# Designing a nanobody against the ArsD repressor

The target is the arsenical resistance operon transcriptional repressor ArsD from Longimonas, possibly a single domain of it: MPLPTFSASLNRTKATMPKEATMPTIDVFDPPMCCSTGVCGPEADETLVAFSGALRKLRRHGAEVTRYNPSTTPEAFMDTAVVYDALMDDGHDVLPLILVDGEIVHTGDYPSRDELNQLVGLEPA

The starting design is a 126-residue nanobody: EVQLLESGGGLVQAGDSLRLSCAASGRIRSIYRIGWFRQAPGKEREFVAAIIWVFGSTYYADSVKGRFTISRDNAKNTVYLQMNSLKPEDTAIYYCAASTKITDETEMTEEEVDYWGQGTQVTVSS

Predicted structure:
């Protein structure tokens, strides 16, 4: 019974890891338009640019990266139970919200490149 | 099925403030927009304000902008309409309304409303 798309069946670990099997699925739920564009402050612009670059690098290395925006993909926020619950329990300040393999790993701001790499299990100590 | 229960209506004088509440229960996960309509005597029901349940974005009819504020209490599944600087023309039955339809429209139309409350009377005397 597959969870997020790895593998070749996942009730066991790494015995047979096919293509890109170690790379995670990353889902990013961006905040509403004002905050998601970065125009709310200059620091947000620099952080967002760095974050987007970190995601591009992860995608180049095989991670499955998807971003969702309230303006264009509102259904994802309604239909992804852990995201919906976080929004209803804690408010829209939990955005941006990042899932790795379906689990929430980060909320409320955009992590640095180093933080993102650690969150997805790729960053060397 | 969603149930909406309004409260907070009453008689006030022009210039006063009043806060309406709408408690939602049932299948509230289906609600996309929730807000308020009002119907003055002899007039058609009109949109007042709405909030997108999950995102918190708010929308107002031009006649109430700057005077009314819609908000949501996450813990109580309750929407509030804070009505300031009330005028006699604000006199109406105020209805809580919820829509399950995901659209990019700014106002909620009556046709989009899936669930209505019973209404609460607001009367603003001169």
């Amino acid at each position: 019974m597959p969870l997020p798309t790895f593998s070749a069946s996942l009730n066991r670990t790494k015995a047979t890891m096919p293509k890109e099997a170690t790379m995670p699925t990353i889902d990013v739920f961006d905040p509403p338009m004002c905050c998601s564009t970065g125009v709310c402050g200059p620091e947000a612009d620099e952080t967002l640019v760095a974050f987007s670059g970190a995601l591009r690098k992860l995608r180049r290395h095989g991670a499955e990266v998807t971003r969702y925006n309230p303006s264009t993909t509102p259904e994802a926020f309604m239909d992804t139970a852990v995201v919906y619950d976080a929004l209803m329990d804690d408010g829209h300040d939990v955005l941006p919200l990042i899932l790795v393999d379906g689990e929430i790993v980060h909320t409320g701001d955009y992590p640095s490149r180093d933080e993102l790499n650690q969150l997805v299990g790729l960053e060397p100590a | 099925e969603v149930q909406l229960l309004e409260s907070g209506g009453g008689l006030v004088q022009a210039g006063d403030s009043l806060r309406l509440s709408c408690a939602a229960s049932g299948r509230i996960r289906s609600i996309y927009r929730i807000g308020w309509f009002r119907q003055a005597p002899g007039k058609e029901r009109e949109f007042v304000a709405a909030i997108i349940w999950v995102f918190g974005s708010t929308y107002y009819a031009d006649s109430v902008k700057g005077r009314f504020t819609i908000s949501r209490d996450n813990a109580k599944n309750t929407v509030y309409l804070q009505m300031n600087s009330l005028k006699p023309e604000d006199t109406a039955i105020y209805y809580c309304a919820a829509s399950t339809k995901i659209t990019d429209e700014t106002e909620m139309t009556e046709e989009e409303v899936d669930y209505w409350g019973q209404g609460t009377q607001v009367t603003v005397s001169s």

The site combines helical target residues (P74, E75, F77, M78, D79, A81, Y84, L87 and M88) with loop residues (P70, S71, T72, T80 and G91). The nanobody approaches it with all three of its binding loops, CDR1, CDR2 and CDR3, plus framework residue N74. Numbering runs sequentially along each chain and follows no antibody scheme.

Every structure and outcome here is computed, and nothing has been measured. Each step makes an edit to the reference, meaning the best design so far, and is judged against it.

## CDR2 and CDR3: positions 55 and 101

We begin in CDR2 with F to V at position 55. The phenylalanine packs against target P70 and F77, and its backbone forms a hydrogen bond with target H92. The design ranks worse. The valine version cannot be placed confidently on the target, so its contacts are unknown. Valine is nonpolar too, but may be too short to cover the same surface.

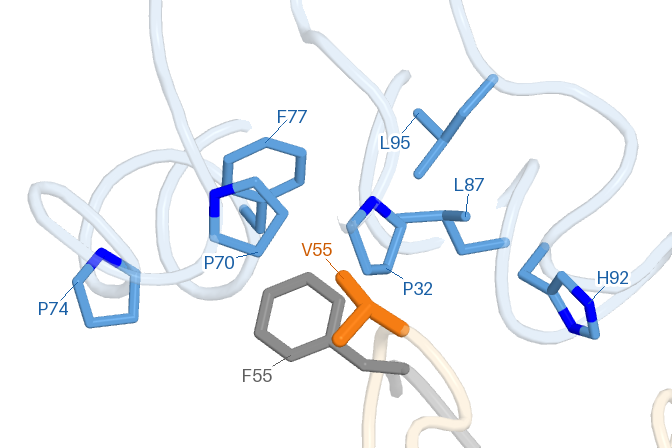
F to V at position 55, with the old side chain in gray, the new one in orange, and target residues including P70, F77 and H92 in blue. Here and below, any dashes link polar atoms that lie close in one sampled model; the text follows the consensus of the predictions, so the two can differ.

The next step is F to P at position 55, replacing the same ring against target P70 and F77. The calculation strongly disfavors it, and no reliable binding arrangement emerges. Proline has little reach, lacks a backbone NH and restricts the loop's shape, any of which could contribute.

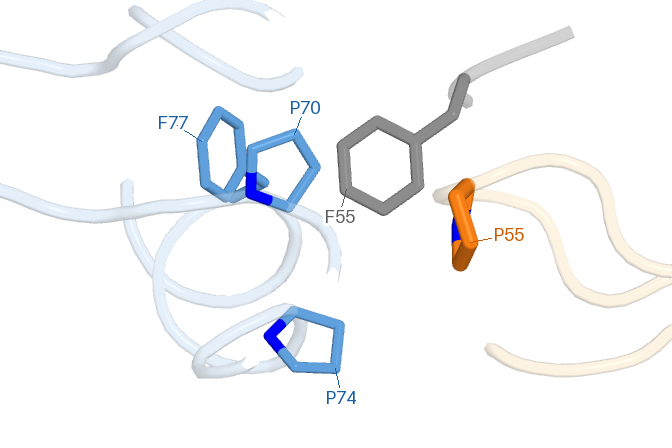
F to P at position 55, shown with target P70, P74 and F77.

In CDR3 comes K to T at position 101, where the lysine has no consistent contact with the target. Predicted affinity increases, and this design becomes the reference. The threonine makes no lasting contact either, so the interface does not explain the gain. An effect on loop shape or overall charge is possible.

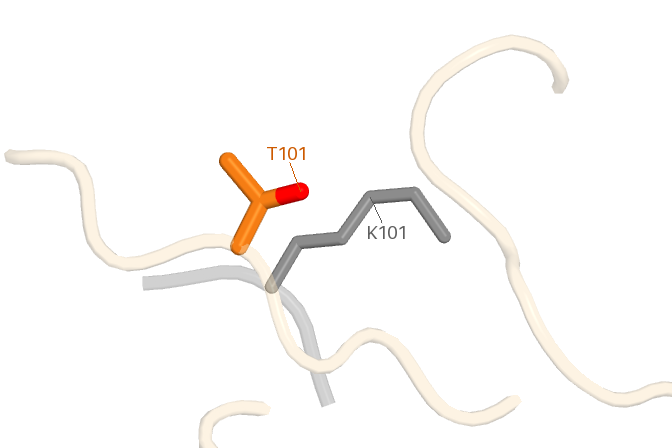
F to T is not involved here: the close-up shows K to T at position 101, with no target residue near enough to draw.

Back in CDR2, we have F to Y at position 55. In the new reference, the phenylalanine still rests on target P70 and F77. This design ranks far worse, and its position on the target is uncertain. Tyrosine adds only a hydroxyl, which suggests that the spot has no room for it or no partner to satisfy a polar group.

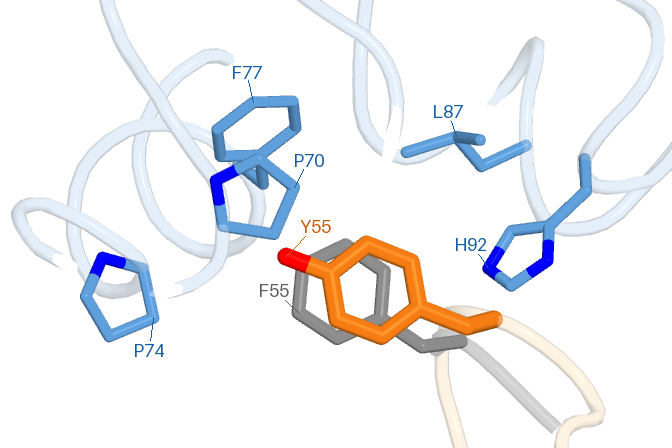
F to Y at position 55, with target P70, P74, F77, L87 and H92.

## CDR1 and the helical face

The edit in this step is I to P at position 31, whose isoleucine only grazes target M78. It is predicted to impair binding severely, and the complex is too uncertain to read contacts from. So light a touch is unlikely to account for so large a loss. More plausibly, proline distorts CDR1 or removes packing within the nanobody.

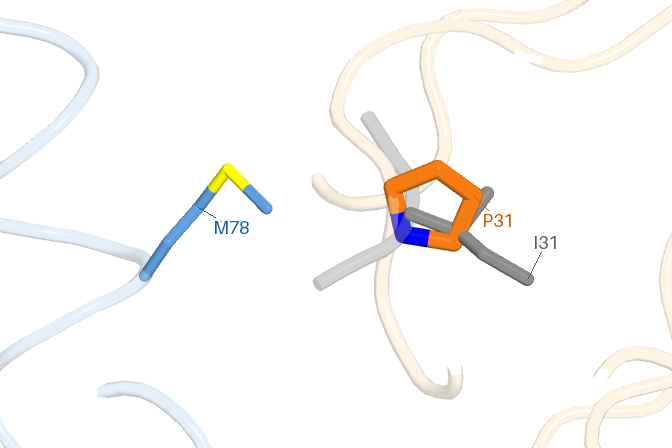
I to P at position 31, beside target M78.

Nearby is R to H at position 29. The arginine lies against target Y84 and forms a salt bridge with target D85. Predicted affinity decreases. Histidine keeps the Y84 packing but loses the salt bridge, while the backbone hydrogen bond from binder F55 to target H92 reappears. Being shorter and mostly neutral, histidine is probably a poor stand-in for arginine's charged tip.

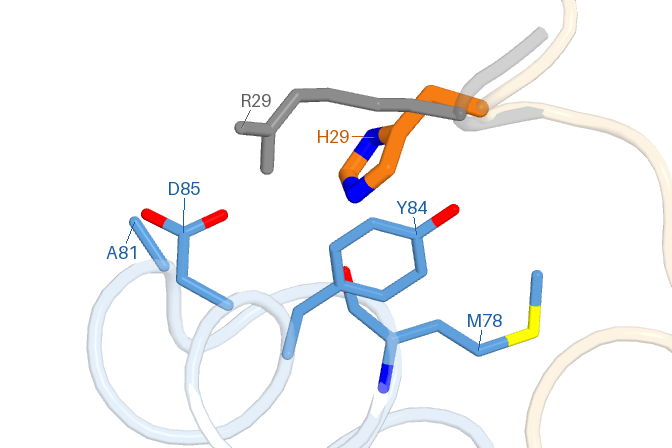
R to H at position 29, with target M78, A81, Y84 and D85.

R to G at position 29 takes away the side chain that touches target Y84 and D85. The calculation disfavors this design and cannot settle on how it docks. Glycine offers neither charge nor a packing surface, and it may also loosen the loop.

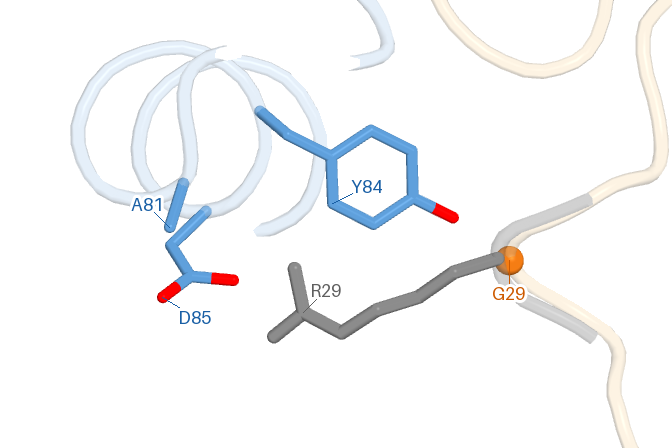
R to G at position 29, near target A81, Y84 and D85.

With R to Y at position 29, an aromatic ring replaces the arginine against target Y84 and D85. The edit is predicted to destabilize the complex. Tyrosine packs on Y84 but cannot form the salt bridge, and a hydrogen bond between binder W53 and target Y84 also disappears. Covering Y84 does not seem to be enough.

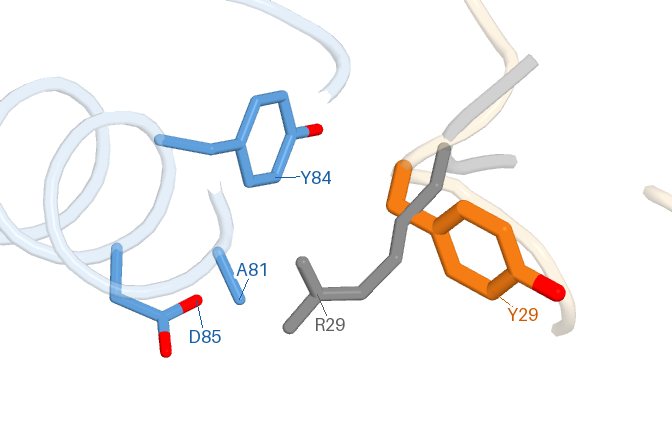
R to Y at position 29, alongside target A81, Y84 and D85.

## Around target P74 and M78

This step makes the edit V to Y at position 54. The CDR2 valine sits among target M78, Y84 and L87. The result ranks worse. Tyrosine keeps those contacts and reaches target F77, but its neighbors shift. Binder F55 leaves F77 for target P32 and H92, and binder Y32 loses target P74. The larger ring seems to gain its contact by disturbing the fit around it.

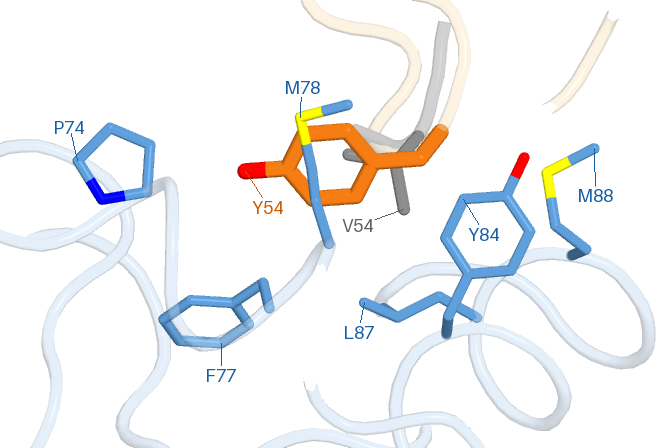
V to Y at position 54, among target P74, F77, M78, Y84, L87 and M88.

In CDR3 we turn to D to H at position 104, where the aspartate has no persistent target contact. The edit is predicted to improve binding, and it joins T101 in the reference. Histidine forms a hydrogen bond to the backbone of target S71 and packs against S71 and P74. Its ring probably suits this edge of the site because it combines a flat packing surface with a hydrogen bond donor, which a charged aspartate side chain lacks.

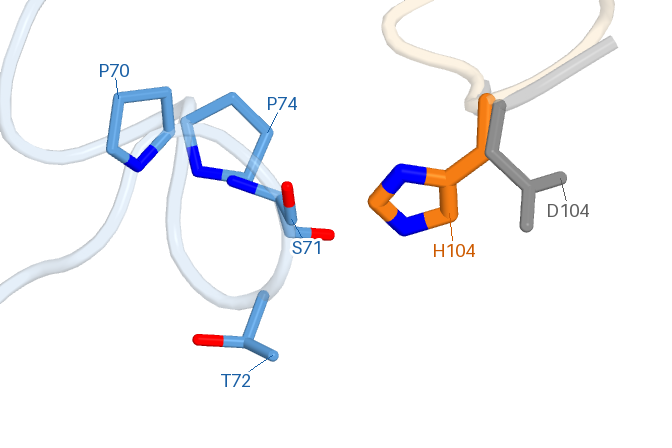
D to H at position 104, with target P70, S71, T72 and P74.

Y to F at position 32 removes the hydroxyl from a CDR1 ring that packs against target P74 and M78. Predicted affinity falls. Phenylalanine retains both contacts, but binder H104 loses its hydrogen bond to the target S71 backbone. The hydroxyl may help hold CDR3 in position, though that link is an inference.

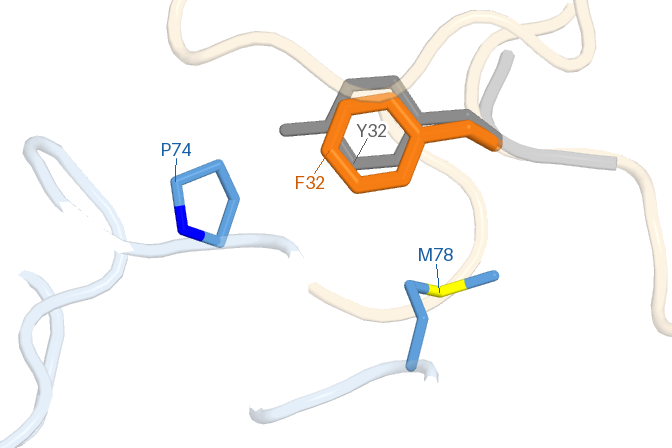
Y to F at position 32, next to target P74 and M78.

## The Y84 and M88 side

Next is R to N at position 29, again replacing the arginine that packs on target Y84 and pairs with D85. This design ranks worse. Asparagine touches Y84 but makes no salt bridge. Together with histidine, glycine and tyrosine, it suggests that arginine's combination of length and positive charge matters here.

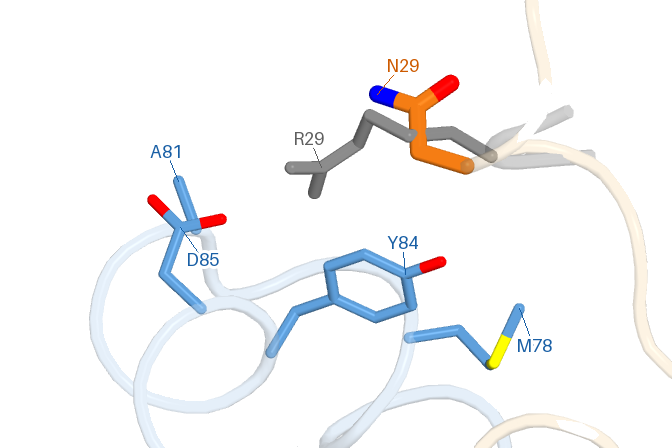
R to N at position 29, shown with target M78, A81, Y84 and D85.

In CDR2, W to L at position 53 replaces a tryptophan that rests on target M88. The calculation favors the edit, and it is carried forward with T101 and H104. Leucine packs on M88 as well, so the contacts offer no clear explanation. A smaller nonpolar side chain may simply fit more easily against the methionine.

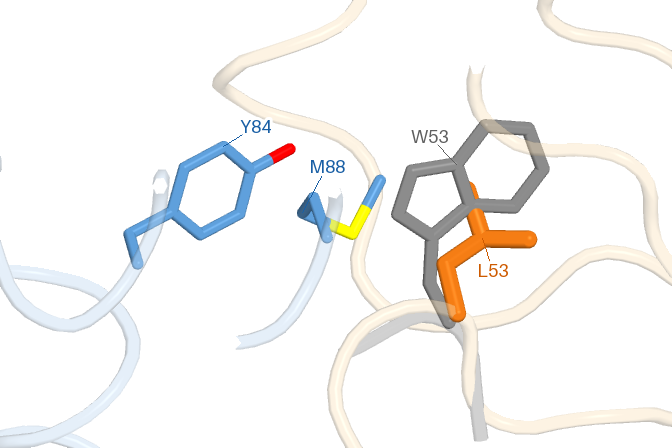
W to L at position 53, beside target Y84 and M88.

## Position 55 beside P70 and F77

Here the edit is F to H at position 55, where the phenylalanine now touches target P70, P74 and F77. Predicted affinity decreases sharply. Histidine keeps only P70, and the surrounding interface rearranges. Binder V54 picks up target F77, while binder R72 replaces binder N74 against target M88 and forms a hydrogen bond to its backbone. As with tyrosine, a more polar ring appears badly matched to this nonpolar patch.

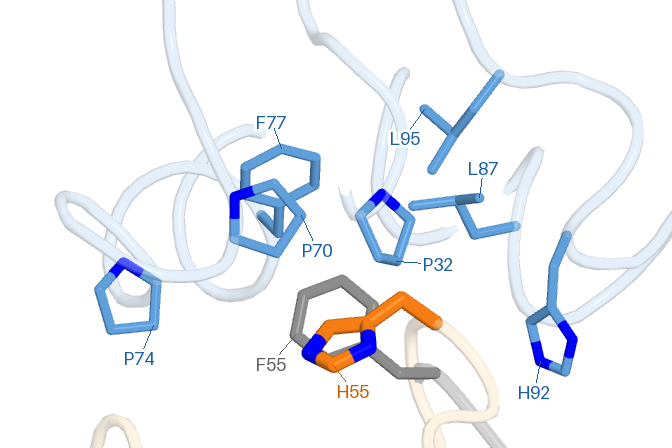
F to H at position 55, with target residues including P70, P74, F77 and H92.

F to L at position 55 puts an aliphatic side chain in place of the ring against target P70, P74 and F77. The design ranks about the same, and the reference keeps its phenylalanine. Leucine packs on P70 and F77, though not on P74. Set beside the other edits here, this suggests that the position needs nonpolar character and enough reach, but not necessarily an aromatic ring.

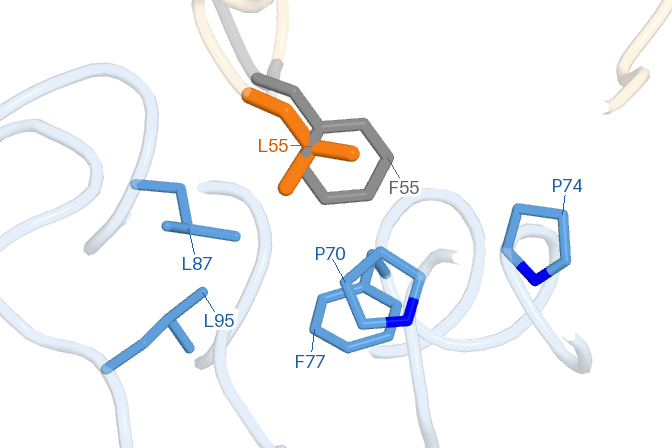
F to L at position 55, among target P70, P74, F77, L87 and L95.

## The resulting complex

The best design overall carries K to T at position 101, D to H at position 104 and W to L at position 53: EVQLLESGGGLVQAGDSLRLSCAASGRIRSIYRIGWFRQAPGKEREFVAAIILVFGSTYYADSVKGRFTISRDNAKNTVYLQMNSLKPEDTAIYYCAASTTITHETEMTEEEVDYWGQGTQVTVSS

It ranks far better than the starting design, and its predicted interface is moderately confident. In this model, binder R29 packs on target Y84 and forms a hydrogen bond to the target M78 backbone. Its salt bridge to D85 is not seen, so that particular pairing may be dispensable.

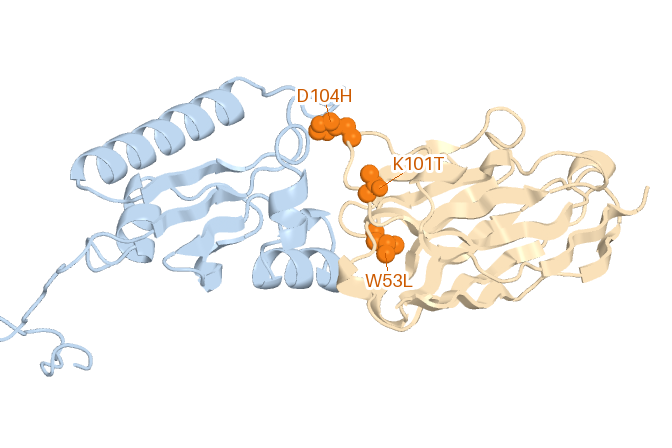
The whole final complex, with the target in pale blue, the binder in pale orange, and side chains that differ from the start as orange spheres.

## What this target wants

The predictions favor a snug, nonpolar CDR2. On the binder, that means leucine at 53 against target M88, a compact valine at 54 among target M78, Y84 and L87, and phenylalanine or leucine at 55 against target P70 and F77. Binder I102 adds packing on target P74, E75 and M78, and binder N74 meets target M88, though neither position was varied.

Around that core, the calculation prefers side chains that can both pack and form polar interactions: arginine at binder position 29 beside target Y84, tyrosine at 32 against target M78, and histidine at 104 reaching the target S71 backbone. It also prefers threonine to lysine at 101, for reasons the contacts do not reveal.

The edits it disfavors are proline at 31 or 55, a short valine or a polar ring at 55, a bulky tyrosine at 54, loss of the hydroxyl at 32, and every replacement tried for the arginine at 29.